Student: What is the target, and where is the site?

Tutor: It is preprotein translocase subunit SecA from Bacillales, possibly just one domain. The site combines strands and loops bearing hydrophobic and charged side chains. All structures and binding outcomes here are computed, not measured.

Student: The target sequence is: MFAVHFMEKNMVILTQVLRDIPSIDDDLKIKGRKGKVINVQETEENGIQVQVEFEKVVDKSKTSVKDLGKKKRK

The starting antibody Fv is: VH: EVQLVQSGAEVKKPGASVKVSCKASGYFYNNDAIHWVRQAPGQGLEWIGGIFPMFELEFYRRKFQGRVTMTADTSTSTVYMELSSLRSEDTAVYYCARVNEYDPEKEYWGQGTLVTVSS VL: DVQVTQSPSSLSASVGDRVTITCRSSESLLFSNGKNYLSWYLHKPGKAPQLLIYEASNRKSGVPDRFSGSGSGTDFTLTISSLQPEDFATYYCQQYRYTQRTFGQGTKVEIK

Modelled complex:
Amino acid sequence: MFAVHFMEKNMVILTQVLRDIPSIDDDLKIKGRKGKVINVQETEENGIQVQVEFEKVVDKSKTSVKDLGKKKRK
Amino acid sequence: EVQLVQSGAEVKKPGASVKVSCKASGYFYNNDAIHWVRQAPGQGLEWIGGIFPMFELEFYRRKFQGRVTMTADTSTSTVYMELSSLRSEDTAVYYCARVNEYDPEKEYWGQGTLVTVSS
Amino acid sequence: DVQVTQSPSSLSASVGDRVTITCRSSESLLFSNGKNYLSWYLHKPGKAPQLLIYEASNRKSGVPDRFSGSGSGTDFTLTISSLQPEDFATYYCQQYRYTQRTFGQGTKVEIK
């Protein structure tokens, strides 16, 4: 088993014991947020740091039919 | 004495969706995961994805990208796996398995749910 | 993805025979903690898969001691020292070093 620290940028957002190791490009969800693993690094004593890039979500969360398009715009 | 009971067999047409339930006989703990594994006729076992109900943490097999959704209802100790845009290749027995991340001896399987996709 | 390949795909054996099944991984399953992240499962028609061996060599409680697992890194072996009538089944190795868990294609052990 491994102590896995899921990170968004430099902030740990979840720590969970897992029996397996996430890989780069794995699809996951954490508390409803869809993300992708972009980096995995071993630390001491079965510690694993997993960097996650989450899909961008509009803060207002106000949904309209016209706003259901792709999320990768800036 | 943990038991997992799955919903009954399903017959579906291509393009439809199926939702299989997996009910545990006790509460989920933080270190519990439910994994889904299937076996198509004449094929081997294939992992589909896994969910940690208490942390809302989910992992999905890349092959199924976007077609599989797992959800949990912790109040009823039930996990659901939904597979959409069904194809004939999705005909299989679908199993859920409860695993403990601290104790590999604690692994329990549901009885399986046959999903048949035919035109 | 990490691929695991079993050999043979099938075999015929008699009760009392020694049976050996191999599993080869495309990547090392040995982690820096000294553990090999490989499991062996037994699967019979109409039944759920049954865990036999975890961490390459640890027999699950209640599994008969005629079952043993060995190997490290990329090469692993399941041995049944004296085949019993209830052992005719399909056997799978599974890597779980990575979240994208993968099973071998299976080895069907049939009665001769």

Tutor: We number each chain sequentially, marking the binder's heavy and light chains HC and LC. Unmarked residues are the target's.

Student: Imagine a mutant with HC Val99→Glu, HC Glu101→Thr and LC Phe31→Leu. In CDR-H3, the valine grazes Arg19, while the glutamate contacts Val17, Leu18 and Arg19. The CDR-L1 phenylalanine touches Phe2, Ile21 and Glu42. How would affinity compare?

Tutor: Predicted affinity is much higher, making this the current lead. HC Glu99 forms a salt bridge with Arg19, HC Thr101 rests against Met1, Val17 and Leu18, and LC Leu31 keeps Phe2 and Ile21. Moving the acid away from hydrophobic residues plausibly helps, though no substitution is isolated.

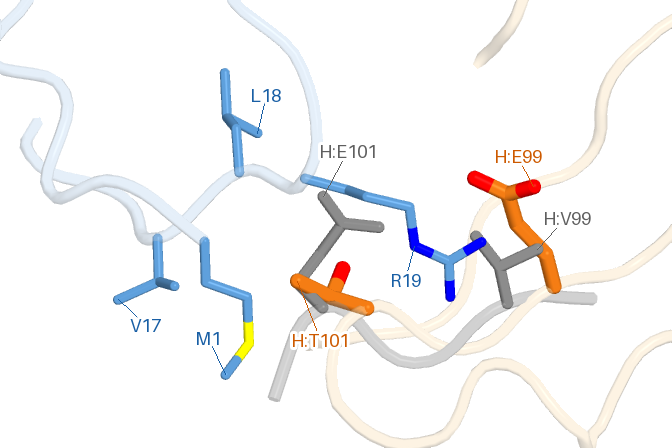
HC Glu101→Thr and HC Val99→Glu beside target Met1, Val17, Leu18 and Arg19, with old side chains gray, new ones orange and target residues blue. Here and below, any dashes link polar atoms that lie close in one sampled model; the text goes by what most predictions agree on, which may be fewer bonds.

Student: HC Tyr102 lies against Met1 and Val17, while LC Tyr98 in CDR-L3 skims Asp20, Ile21 and Ser23. Is binding up, down or flat after HC Tyr102→Glu and LC Tyr98→Phe?

Tutor: Sharply down, by prediction. HC Glu102 keeps Met1 but loses Val17, while LC Phe98 remains peripheral. A charge probably suits that hydrophobic patch poorly, although either substitution could contribute.

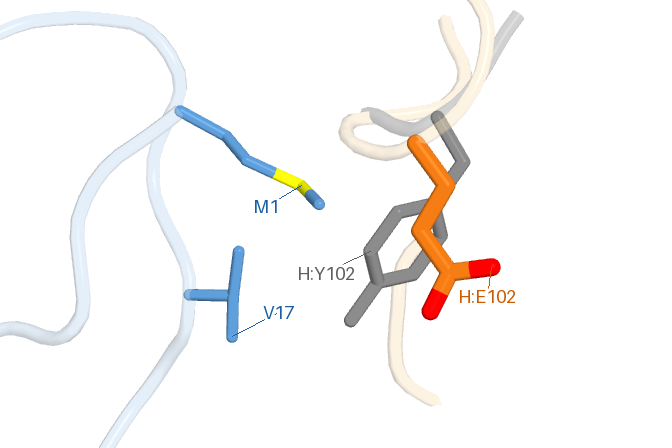
HC Tyr102→Glu beside target Met1 and Val17.

Student: HC Phe55 in CDR-H2 leans on Gln16. Could HC Phe55→Glu boost binding?

Tutor: Yes, predicted binding improves, and this becomes the current lead. The glutamate still meets Gln16, which gains a hydrogen bond from HC Asn31 and contact with HC Leu57. LC Thr99 also hydrogen-bonds to Asp20. Removing the ring may let neighbors settle around the polar glutamine.

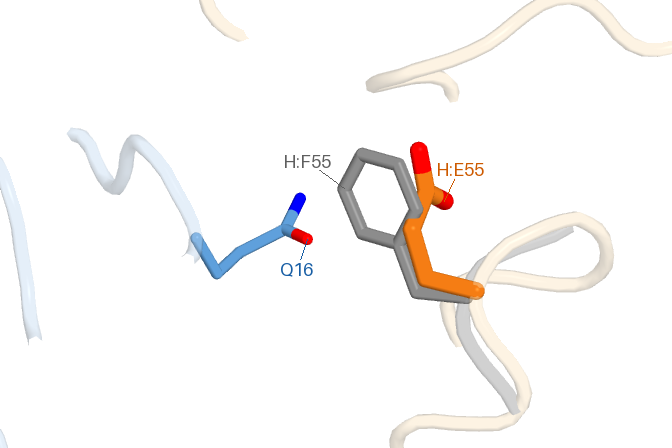
HC Phe55→Glu beside target Gln16.

Student: HC Glu99 pairs with Arg19, HC Thr101 touches Met1, Val17 and Leu18, and LC Tyr98 is peripheral. How would affinity compare with HC Glu99→Val, HC Thr101→Tyr and LC Tyr98→Phe?

Tutor: It is predicted to be far lower. The salt bridge disappears, and HC Tyr101 contacts Leu18 and Arg19, leaving Met1 and Val17. Lost charge pairing and added bulk are both plausible causes.

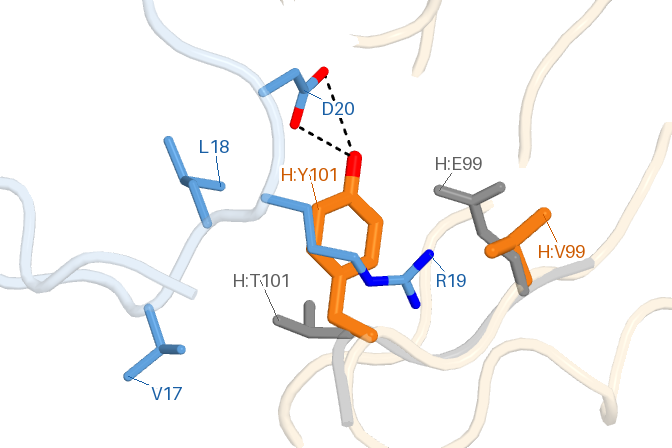
HC Thr101→Tyr and HC Glu99→Val near target Val17 through Asp20, with the old binder overlaid on the new pose.

Student: In CDR-H2, HC Leu57 touches Phe6, Leu14 and Gln16, and HC Glu58 pairs backbones with Lys29. Up, down or flat after HC Leu57→Tyr and HC Glu58→Arg?

Tutor: Far down, in the model. HC Arg58 preserves the pairing. HC Tyr57 reaches Leu18 and Leu28, while HC Phe59 loses Phe6, Leu18 and Pro22, suggesting that the tyrosine crowds its neighbor out.

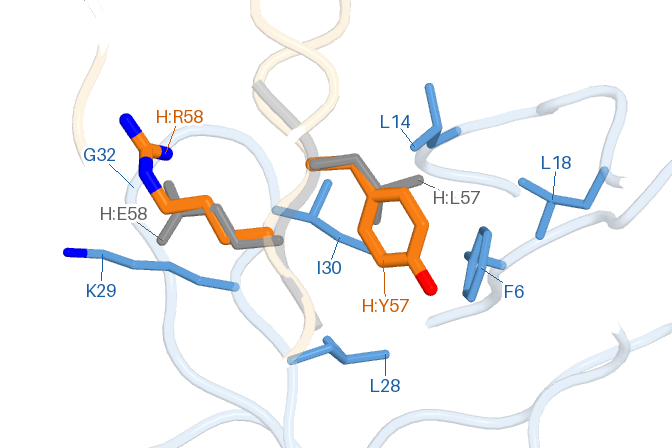
HC Leu57→Tyr and HC Glu58→Arg among target Phe6, Leu14, Leu18, Leu28 and Lys29.

Student: HC Asn30 in CDR-H1 has no lasting target contact in the current lead. Could HC Asn30→Thr strengthen binding?

Tutor: No, binding is expected to stay level. Threonine finds no steady partner either, which probably explains it. The asparagine stays.

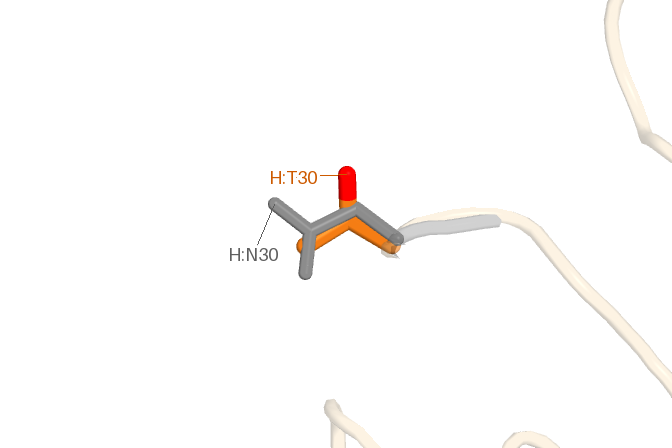
HC Asn30→Thr, with no target residue close enough to draw.

Student: LC Thr99 in CDR-L3 hydrogen-bonds to Asp20 and the Ile21 backbone. Imagine changing only LC Thr99→Glu. What happens to affinity?

Tutor: Computed affinity is lower. The backbone pairing with Ile21 survives, but the hydroxyl's hydrogen bonds go, and a negative charge sits near Asp20. Repulsion likely compounds that loss.

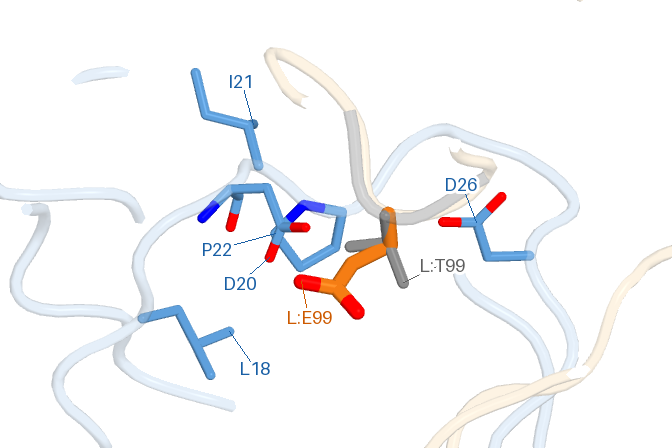
LC Thr99→Glu near target Asp20, Ile21 and Pro22.

Student: HC Glu55 meets Gln16, and HC Thr101 meets Met1, Val17 and Leu18. Which way does binding go after HC Glu55→Tyr and HC Thr101→Tyr?

Tutor: Steeply down, the prediction says. The tyrosines hydrogen-bond to Gln16 and Asp20 respectively, but HC Asn31 and LC Thr99 lose their bonds to those same residues. The rings may displace better partners.

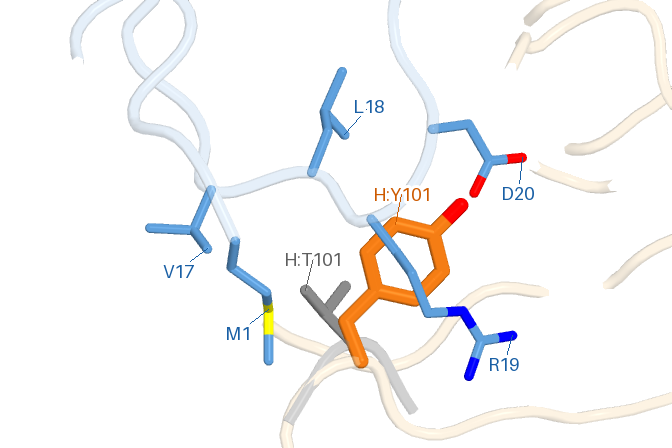
HC Thr101→Tyr near target Met1 and Val17 through Asp20.

Student: HC Met54 in CDR-H2 lacks a steady contact, and HC Tyr102 covers Met1 and Val17. Could HC Met54→Val with HC Tyr102→Leu boost binding?

Tutor: Yes, modelled binding improves, and both join the current lead. HC Leu102 keeps Val17, while HC Val54 has no stable contact. HC Thr101 gains a hydrogen bond to the Val17 backbone, HC Glu55 gains a backbone hydrogen bond to Lys31, and HC Phe52 meets Gln16. Both loops may seat better, but the credit cannot be divided.

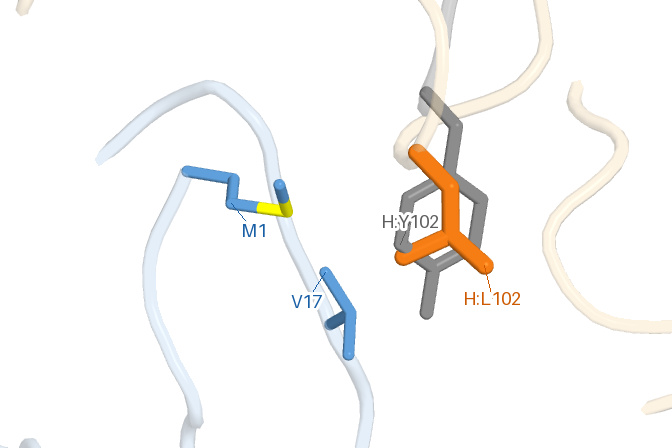
HC Tyr102→Leu beside target Met1 and Val17.

Student: HC Phe59 nestles among Phe6, Leu18, Pro22 and Leu28, and LC Arg97 pairs backbones with Ile21. How would a mutant with HC Phe59→Ile and LC Arg97→Gly compare?

Tutor: Its predicted affinity is much lower. HC Ile59 only brushes Asp27 and Leu28, apparently too small to replace the ring. LC Gly97 keeps the backbone bond, though its flexibility might also cost something.

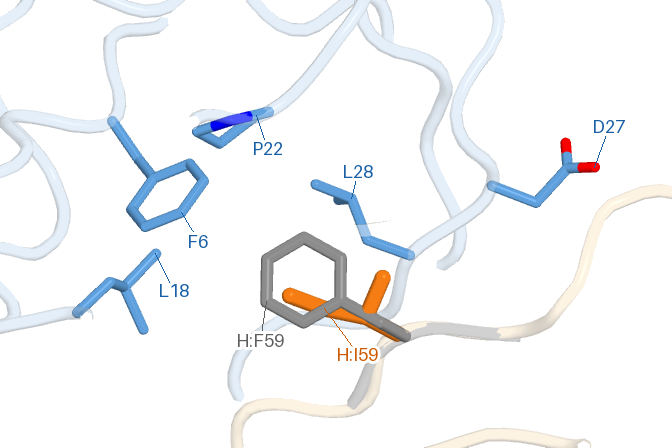
HC Phe59→Ile among target Phe6, Leu18, Pro22, Asp27 and Leu28.

Student: HC Glu56 pairs backbones with Lys31, while HC Asp103 in CDR-H3 has no steady partner. Up, down or flat after HC Glu56→Arg and HC Asp103→Leu?

Tutor: Flat, as computed, so neither is kept. HC Arg56 retains the pairing, which may explain why charge reversal is tolerated. HC Leu103 adds a backbone hydrogen bond to Arg19, and HC Glu55 a salt bridge with Lys31, without net benefit.

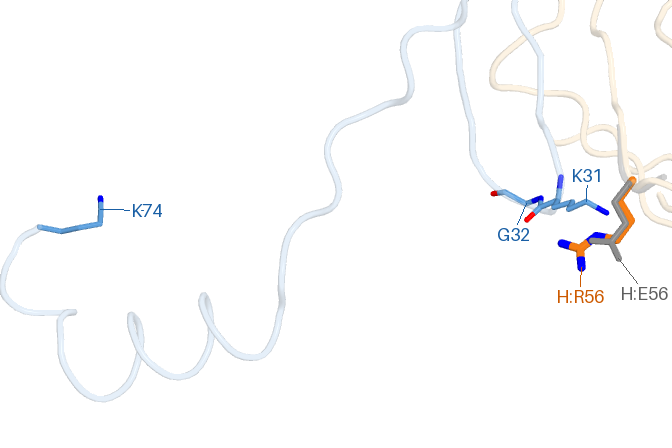
HC Glu56→Arg near target Lys31, Gly32 and Lys74.

Student: HC Glu58 lies along Lys29, backbone to backbone. Could HC Glu58→Tyr improve binding?

Tutor: No, predicted binding stays level, and the current lead stands. Tyrosine makes the same contacts, so the backbone seems to matter most here.

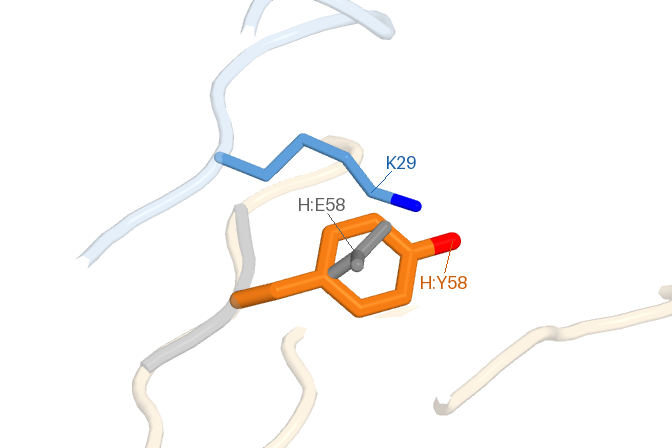
HC Glu58→Tyr beside target Lys29.

Student: HC Phe52 touches Gln16 and Leu18, HC Glu99 now only grazes Arg19, and LC Thr99 bonds to Asp20 and Ile21. Imagine HC Phe52→Asn, HC Glu99→Leu and LC Thr99→Asn together. How would affinity compare?

Tutor: It is expected to be far lower. No reliable bound arrangement emerges, so contacts cannot explain the drop.

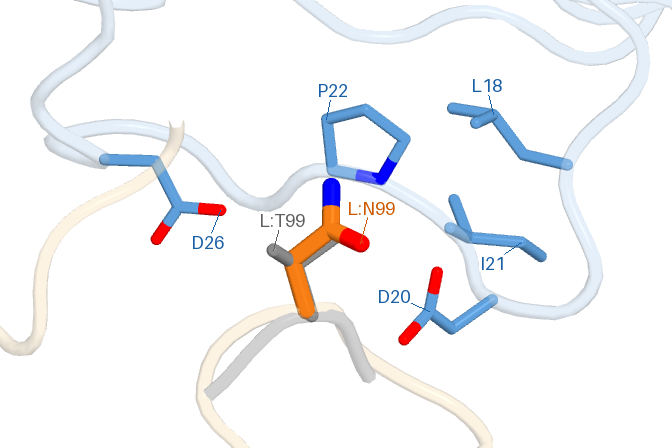
LC Thr99→Asn with target Asp20, Ile21 and Pro22.

Student: HC Leu57 touches Phe6, Leu14, Gln16 and Ile30, while HC Thr101 and LC Thr99 hydrogen-bond to Val17 and Asp20 respectively. Up, down or flat after HC Leu57→Tyr, HC Thr101→Ala and LC Thr99→Leu?

Tutor: Predicted binding is far down. Both hydroxyl bonds vanish, and HC Tyr57 again reaches Leu18 as HC Phe59 loses Phe6 and Leu18. Crowding and lost hydrogen bonds may both contribute.

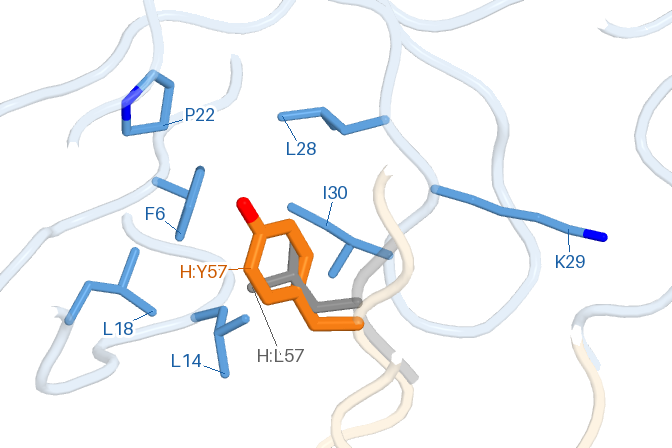
HC Leu57→Tyr among target Phe6, Leu14, Leu18 and Leu28.

Student: In CDR-L1, LC Ser32 has no stable contact and LC Asn33 skims Phe2. Could LC Ser32→Lys with LC Asn33→Tyr boost binding?

Tutor: No, modelled binding is about unchanged, so neither is kept. LC Lys32 brushes Thr43 and LC Tyr33 rests on Asn46, probably too peripheral to matter.

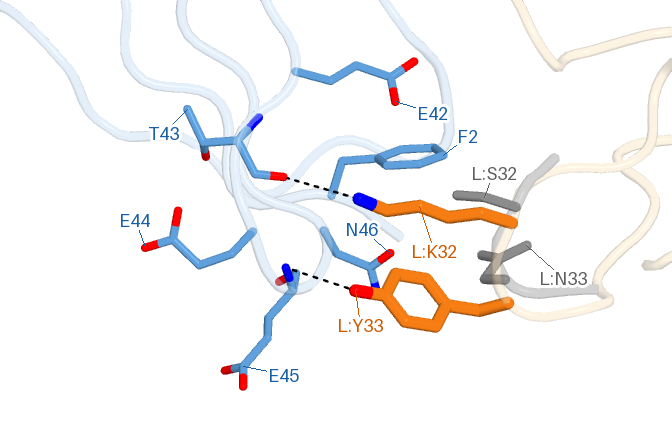
LC Ser32→Lys and LC Asn33→Tyr near target Phe2, Thr43 and Asn46.

Student: Which design comes out best overall?

Tutor: The one carrying HC Met54→Val, HC Phe55→Glu, HC Val99→Glu, HC Glu101→Thr, HC Tyr102→Leu and LC Phe31→Leu. Its interface is confidently modelled, and its predicted binding is far better than the start's.

Its sequence is: VH: EVQLVQSGAEVKKPGASVKVSCKASGYFYNNDAIHWVRQAPGQGLEWIGGIFPVEELEFYRRKFQGRVTMTADTSTSTVYMELSSLRSEDTAVYYCARENTLDPEKEYWGQGTLVTVSS VL: DVQVTQSPSSLSASVGDRVTITCRSSESLLLSNGKNYLSWYLHKPGKAPQLLIYEASNRKSGVPDRFSGSGSGTDFTLTISSLQPEDFATYYCQQYRYTQRTFGQGTKVEIK

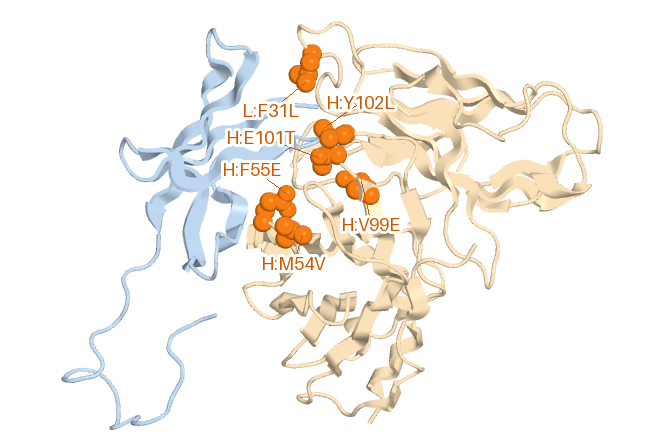
The final complex, with target pale blue, binder pale orange and side chains differing from the start as orange spheres.

Student: What does this target want from a binder?

Tutor: The predictions favor HC Leu57 and aromatic HC Phe59 on the hydrophobic patch around Phe6, with HC Phe52 against Gln16 and Leu18, and glutamate over phenylalanine at HC 55. They favor small hydrogen-bonding threonines at HC 101 and LC 99, and leucine at HC 102 against Val17. HC Glu99 may help near Arg19, though its salt bridge does not persist. HC Arg62 and LC Arg101 pair with Asp26 and Asp20, but are untested.

Backbone bonds from HC 56, 58 and 60 and LC 97 and 99 align the partners, with side-chain freedom at HC 56 and 58. The predictions disfavor an acid at LC 99 and, judging from combined substitutions, tyrosine at HC 57 or 101, an acid at HC 102, and losing the ring at HC 59.